Target, a proteinase inhibitor I42 chagasin domain-containing protein from Mycobacterium asiaticum (possibly one domain of it): MKARLLTSMAALLLLAGCTGGNEAATKSVDVPIDDVLNQSAISRDVTLAVGETLKVSLGANHSTPYRWTPDPKIADTAVLKQTGHEYIHADTDRVGAPGTEVWMFSSLRPGKTTIVASYGSIVGDAAPTCVFTANVTVQ

Starting design, a 65-residue minibinder: MDSFEKPIEEFKRIAKGFDVKVYPDDDKRVLVVGRKGNIVMYMSMEKDKDGNVRTSFSSFTLPPR

The site on the target consists mostly of loops. One segment runs from H62 through S63, T64 and P65 into the strand residues Y66 and R67. A second extends from Y87 and H89 to the loop spanning T92 to G96, and a third comprises S121, I122, V123 and G124.

The starting binder meets this surface with a four-stranded sheet. Its L31, V33, Y42 and F60 gather around target P65, while its R35, V40 and L62 lie against target V123 and its Y23 against I122. Binder D25, D26 and S44 form hydrogen bonds with target H62, H89 and S63, respectively, and binder R54 bonds to the backbone of target D93.

All structures and outcomes described here are computed by a model, and none is a measurement. Each step applies one or more edits to the reference, the best design up to that point, and is compared with it. Edits always refer to binder residues.

## Step 1: E46Q

E46Q, in the third strand, is predicted to strengthen binding. The glutamate only grazes target R94, V95 and G96, whereas the glutamine forms a hydrogen bond with the backbone of target T92 and rests against V95. An amide can donate a hydrogen bond to a backbone carbonyl, which a carboxylate cannot, and this plausibly explains the gain. Nearby, binder S56 takes over from R54 against target V95, R54 loses its bond to the target D93 backbone, and binder D25 settles against target H89. The edited design becomes the reference.

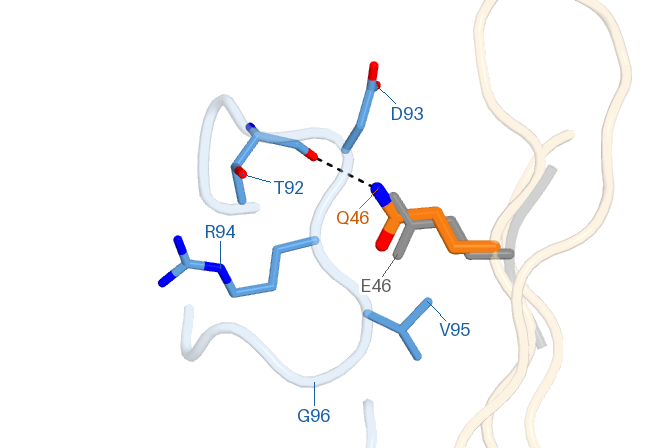
E46Q beside target residues T92 to G96, with the old side chain in gray, the new one in orange and the target's residues in blue. These views use one predicted model apiece and draw its polar contacts as dashes; a bond that most other predictions lack is treated as absent in the text.

## Step 2: L31V

L31V is predicted to weaken binding greatly. From the second strand, the leucine lies against target T64 and P65; with valine, the model cannot place the binder reliably. Valine is also hydrophobic but is a carbon shorter, so the result suggests that reach matters here. L31 stays.

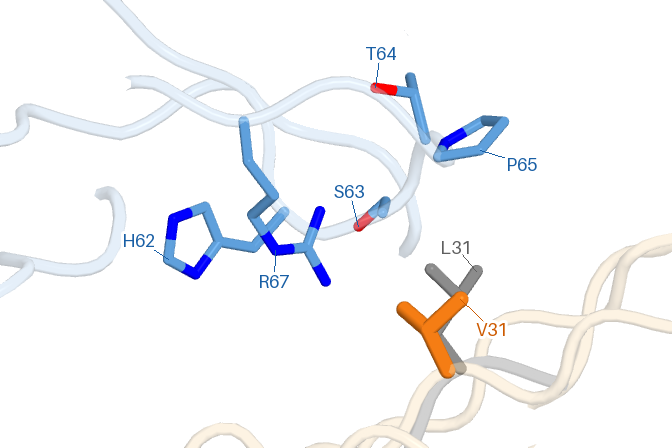
L31V with target H62, S63, T64, P65 and R67.

## Step 3: Y42K

With Y42K, the complex is predicted to be strongly destabilized. The tyrosine, in the third strand, covers target T64 and P65, and the lysine variant has no dependable binding arrangement. Aromatic rings pair well with proline, and a flexible, charged chain is probably a poor substitute for that flat surface. The reference is unchanged.

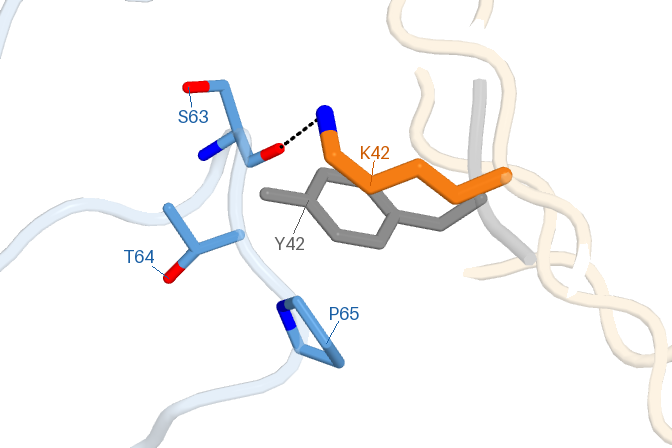
Y42K with target S63, T64 and P65.

## Step 4: R29H

The edit R29H is predicted to stabilize the complex. Both arginine and histidine contact target H89 from the second strand. A compact, largely neutral ring may suit the target's imidazole better than a long cationic chain does, although the shared contact does not establish this. Elsewhere, binder R65 gains a salt bridge with target D125, and binder F60 loses touch with target Y66. H29 joins Q46 in the new reference.

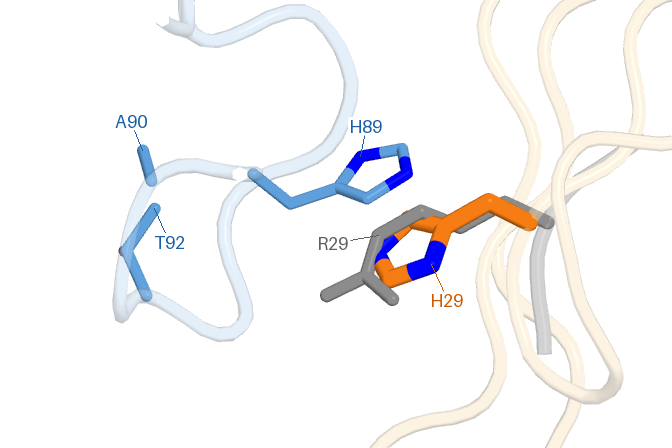
R29H with target H89, A90 and T92.

## Step 5: Y23N+D25Q+D48S

Together, Y23N+D25Q+D48S are predicted to weaken binding severely. In the reference, binder Y23 rests on target I122, binder D25 is hydrogen bonded to target H62 and H89, and binder D48 touches target D93. The variant's placement is too uncertain for new contacts to be assigned. Losing an aromatic ring beside isoleucine, or a carboxylate between histidines, could be costly, but the edits cannot be separated. None is kept.

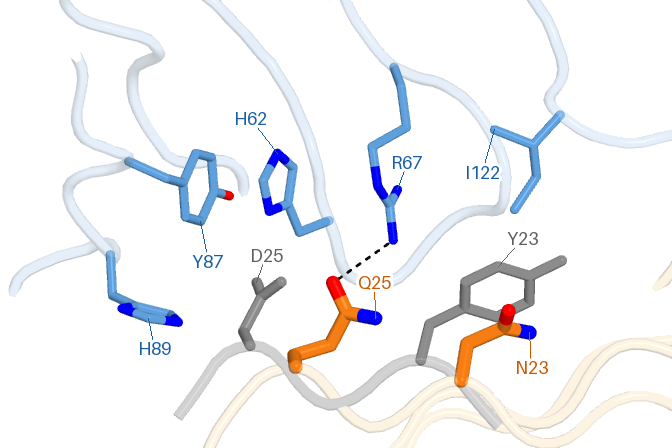
Y23N and D25Q with target H62, R67, Y87, H89 and I122.

## Step 6: D26L

D26L is predicted to destabilize the complex substantially. The aspartate, in the first strand, now only brushes target H89, and leucine makes similarly faint contact with Y87 and H89. The larger differences are indirect: binder D25 loses its hold on target H89, and binder Q46 gives up its bond to the target T92 backbone while lying against V95. D26 may therefore help to organize the polar contacts around it, and it is retained.

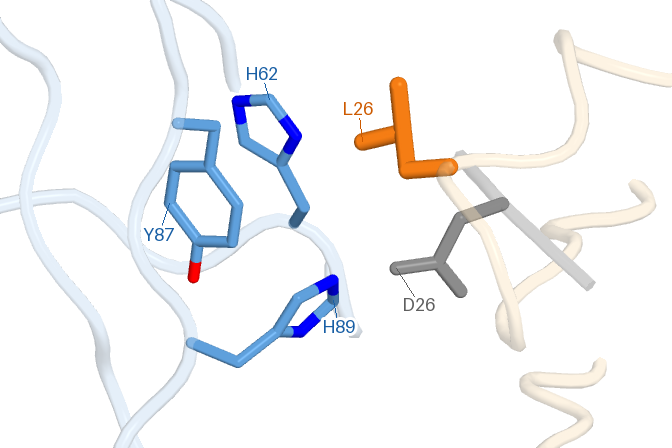
D26L with target H62, Y87 and H89.

## Step 7: H29A

H29A brings a large predicted weakening of binding. Histidine sits against target H89, which alanine scarcely reaches. Binder D26 gains a hydrogen bond to that residue, but D25 loses its own, and binder Q46 and D48 lose their contacts with target T92 and D93. Taken with step 4, this suggests that position 29 needs enough bulk to meet H89, with histidine the best fit of those tried. The reference keeps H29.

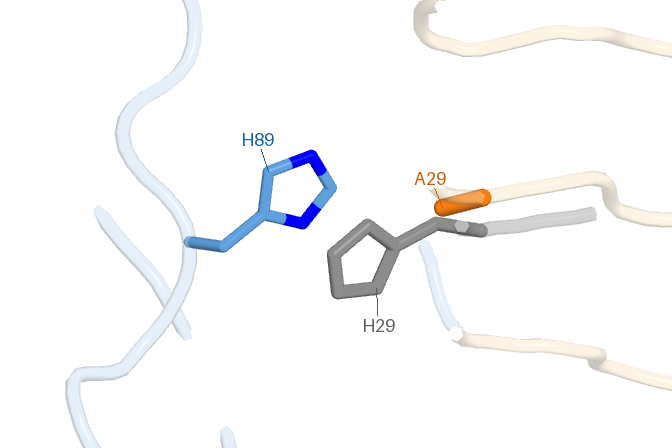
H29A with target H89.

## Step 8: V40N+Y42H+Q46R

The combination V40N+Y42H+Q46R is predicted to destabilize the complex severely. These third-strand positions span the site: V40 meets target V123, Y42 covers target T64 and P65, and Q46 bonds to the target T92 backbone. After editing, the model finds no trustworthy position for the binder. Added polarity opposite valine and proline, or a bulky cation near target R94, could be responsible, and no single edit can be blamed. All are discarded.

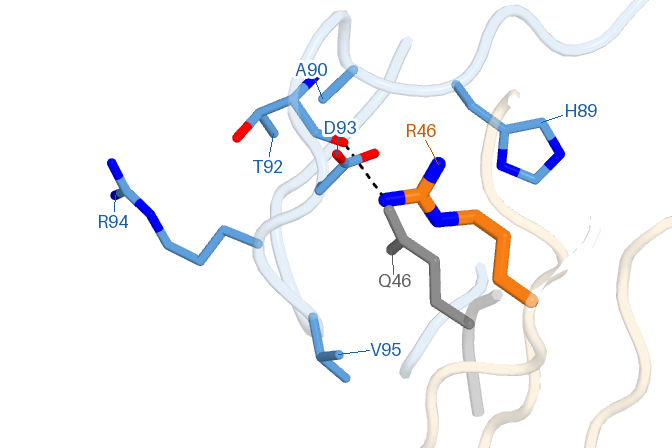
Q46R with target H89, A90 and T92 to V95.

## Step 9: L62V

L62V is predicted to weaken binding. The leucine, in the loop after the fourth strand, lightly touches target S121, V123 and G124, while valine maintains no contact with the target. Even this peripheral contact appears to contribute, and the shorter side chain presumably falls out of range. L62 remains.

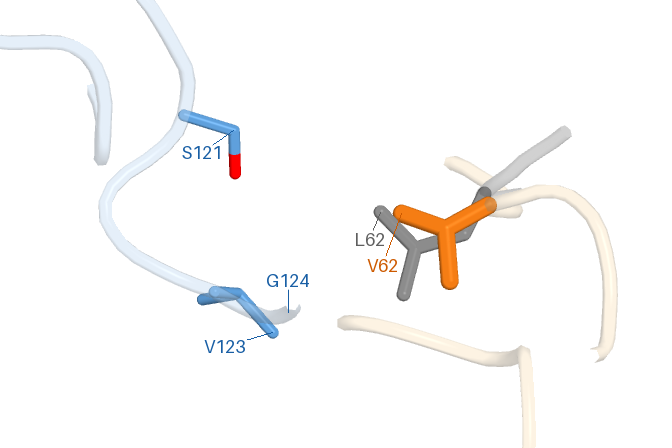
L62V with target S121, V123 and G124.

## Step 10: Y42N

For Y42N, the prediction is a sharp weakening of binding. Where tyrosine lies across target T64 and P65, asparagine only skims S63 and P65. Removing the positive charge of the lysine in step 3 thus does not restore the predicted binding, which points to loss of the broad ring as the common problem. The edit is dropped.

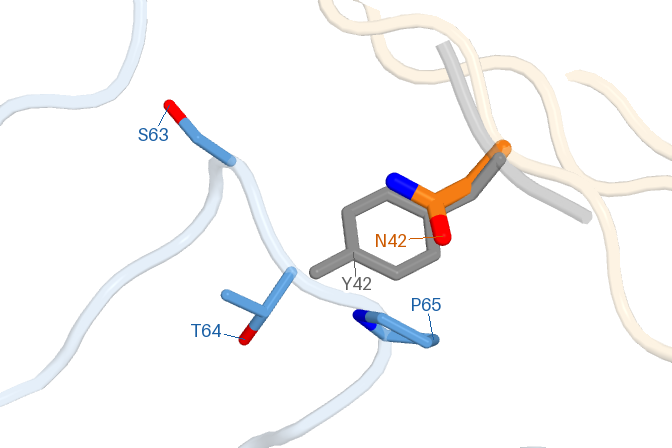
Y42N with target S63, T64 and P65.

## Step 11: F60L

F60L leaves predicted binding essentially unchanged. Phenylalanine and leucine both contact target P65 from the fourth strand. A sizeable hydrophobic side chain seems sufficient on this side of the proline, whether or not it is aromatic. With no clear gain, the reference keeps F60.

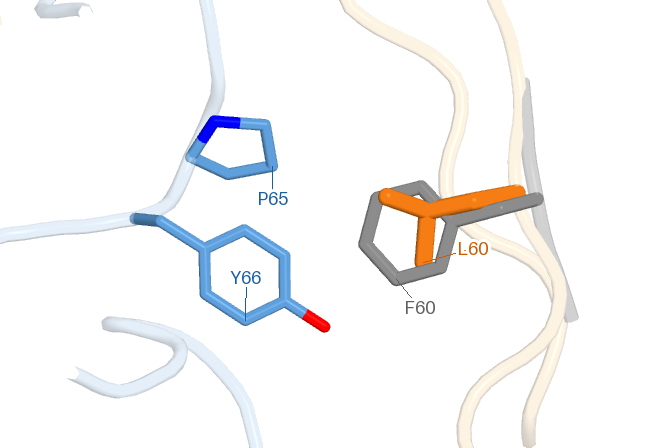
F60L with target P65 and Y66.

## Step 12: R35Q+S44A+S56K

R35Q+S44A+S56K is predicted to strengthen binding. Each position keeps its partner on the target: Q35 in the second strand meets V123, A44 in the third meets S63, and K56 in the fourth meets V95. Alanine gives up the serine's hydrogen bond to target S63, so that bond is dispensable in this combination. Binder F60 regains target Y66, and the salt bridge between binder R65 and target D125 disappears.

Glutamine removes a charge beside a hydrophobic residue, and lysine offers more aliphatic surface than serine. Either could help, as could the less polar alanine, but their contributions are not isolated. All three edits enter the reference.

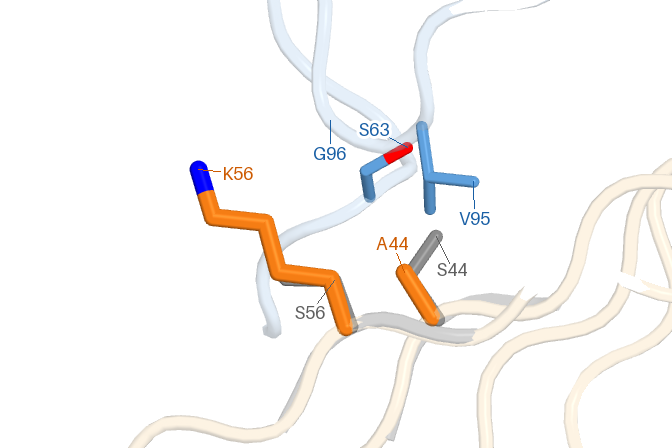
S44A and S56K with target S63, V95 and G96.

## Step 13: R65Q

R65Q has no appreciable effect on the predicted stability of the complex. The binder's C-terminal arginine has no persistent partner in the current reference, whereas glutamine touches target D125 and bonds to its backbone. A hydrogen bond at an exposed, probably mobile chain end may offer little over bonding to water. The edit is not adopted.

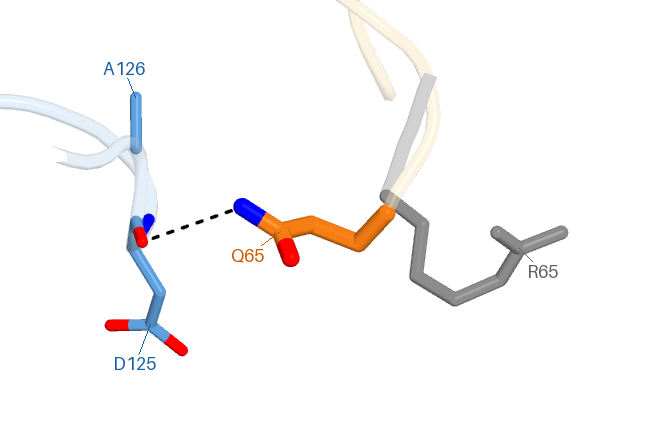
R65Q with target D125 and A126.

## Step 14: N38L

N38L is predicted to destabilize the complex markedly. Neither side chain holds a contact with the target from this loop between the second and third strands, yet the binder shifts. Its D25 leaves target H89, its L31 trades S63 for P65, and its V40 and Y42 pick up target P65 and H62, respectively. Asparagine readily adopts turn geometries that are unfavorable for leucine, so an altered turn is a possible cause, though the contacts do not show one. N38 is retained.

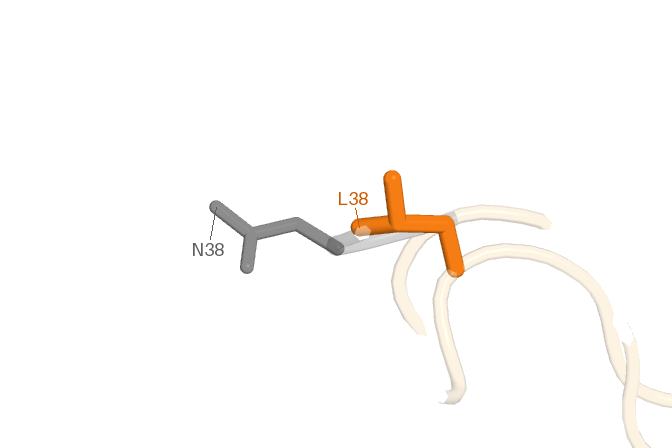
N38L, with the old binder laid onto the new pose and no target residue near enough to be drawn.

## Step 15: A44H+K56L+L62W

With A44H+K56L+L62W, binding is predicted to weaken considerably. Binder H44 still touches target S63, and binder L56 still touches V95, but the tryptophan lies against target A126 instead of the leucine's partner, V123. Binder L31 moves from target S63 to P65, and binder F60 loses target Y66. Crowding by the larger rings could account for this rearrangement, although the individual effects are unknown. The reference stands.

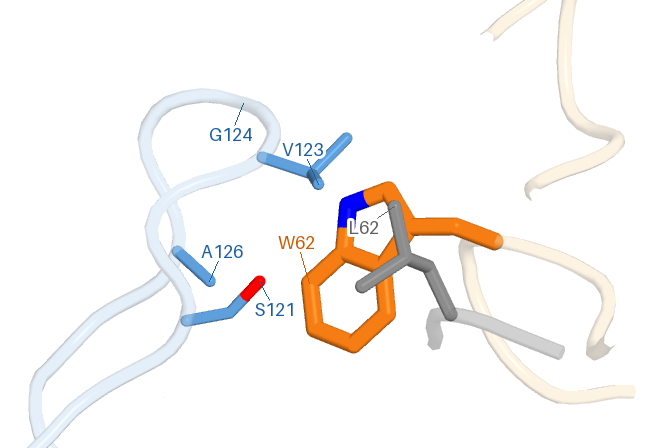
L62W with target S121, V123, G124 and A126.

## Step 16: V33K+Q35N+Y42M

V33K+Q35N+Y42M is predicted to weaken binding drastically. Beforehand, binder V33 and Y42 both contact target P65, and binder Q35 reaches target V123; afterwards, no reliable bound arrangement emerges. The edits put a charge beside the proline, shorten the side chain facing the valine and remove the tyrosine ring. The result agrees with the earlier sensitivity of position 42, but does not test methionine alone. None is carried forward.

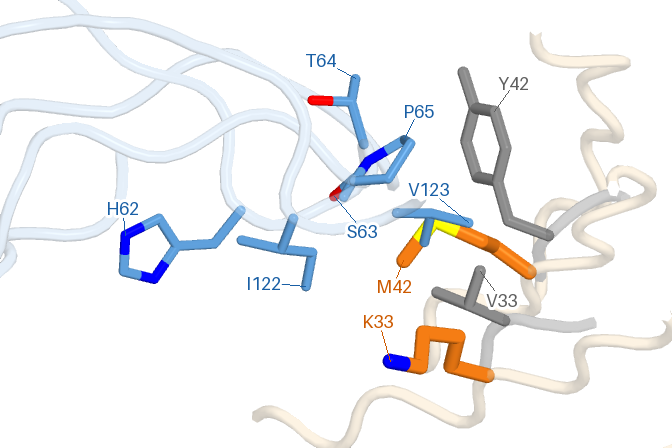
V33K and Y42M with target H62 to P65, I122 and V123.

## Step 17: Y42R

Y42R is predicted to destabilize the complex greatly. Arginine forms a hydrogen bond with the backbone of target S63 but does not reproduce the tyrosine's contacts with T64 and P65. Binder V33, V40 and F60 also lose their contacts with target P65, V123 and Y66, respectively. The tyrosine appears to support a whole hydrophobic cluster, for which a new hydrogen bond is poor compensation. Y42 stays.

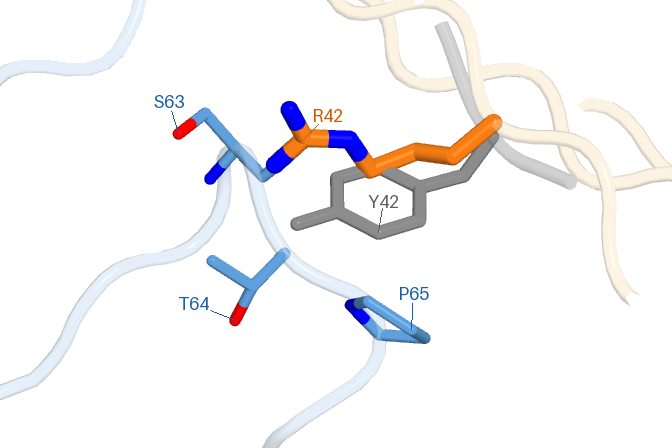
Y42R with target S63, T64 and P65.

## Step 18: K12R

Predicted binding is about the same after K12R. The position lies in the binder's helix, and neither side chain engages the target consistently. Little effect is expected from an exchange that preserves charge outside the interface, and K12 is kept.

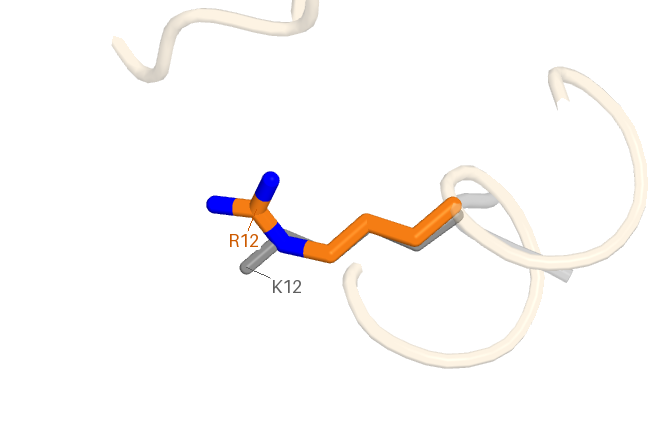
K12R, with no target residue close enough to be shown.

## Step 19: A44N

A44N is predicted to weaken binding substantially. Like alanine, asparagine contacts target S63, and it also extends to V95, but binder L31 loses its own contact with S63. The same loss accompanies histidine at position 44 in step 15. Since serine and alanine are both accommodated, the likely explanation is that this space admits only a small side chain. The reference retains A44.

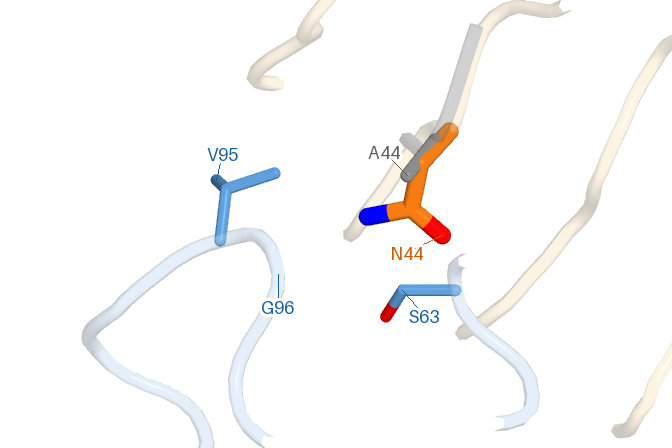
A44N with target S63, V95 and G96.

## Final design

The best design overall is the reference established in step 12, which carries R29H+R35Q+S44A+E46Q+S56K. It is predicted to bind much more strongly than the starting design, and its interface is modelled with confidence. In this structure, binder H29 also forms a hydrogen bond with target H89.

Final sequence: MDSFEKPIEEFKRIAKGFDVKVYPDDDKHVLVVGQKGNIVMYMAMQKDKDGNVRTKFSSFTLPPR

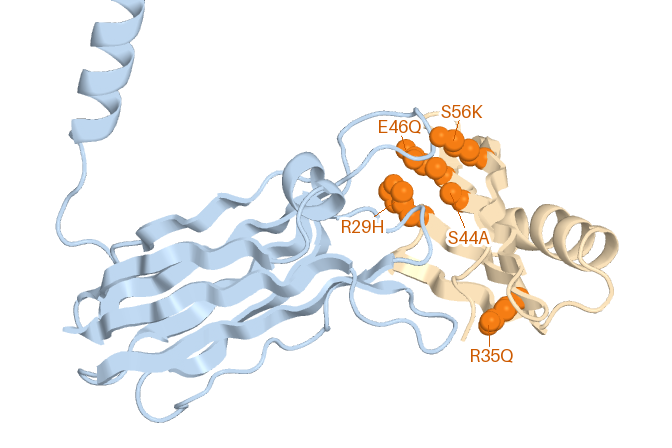
The whole final complex, with the target in pale blue, the binder in pale orange and the side chains that differ from the start as orange spheres.

## What the target wants

The predictions favor a close-fitting, largely hydrophobic surface over target S63, T64 and P65. Binder Y42 is its best-supported element, since lysine, asparagine and arginine each cause a large predicted loss. Position 31 favors leucine over the shorter valine, position 44 needs to be small, and position 60 accepts phenylalanine or leucine. Binder V33 completes this patch. Next to it, binder Q35, V40 and L62 meet target V123, and binder Y23 meets I122; among these, only position 62 is edited alone, with leucine preferred to valine.

On the polar side, the predictions favor histidine at binder position 29 against target H89, and glutamine at 46 bonded to the target T92 backbone. Binder D25 bridges target H62 and H89, apparently supported by D26. Binder K56 lies against target V95, although its benefit is seen only in combination with Q35 and A44.

The changes to avoid are removing the ring at 42, shortening the side chains at 29, 31 or 62, adding bulk at 44, and placing leucine at 26 or 38, even though those last positions make little or no direct contact. An extra hydrogen bond brings no predicted advantage at the binder's C terminus, and does not make up for lost hydrophobic contact around target P65.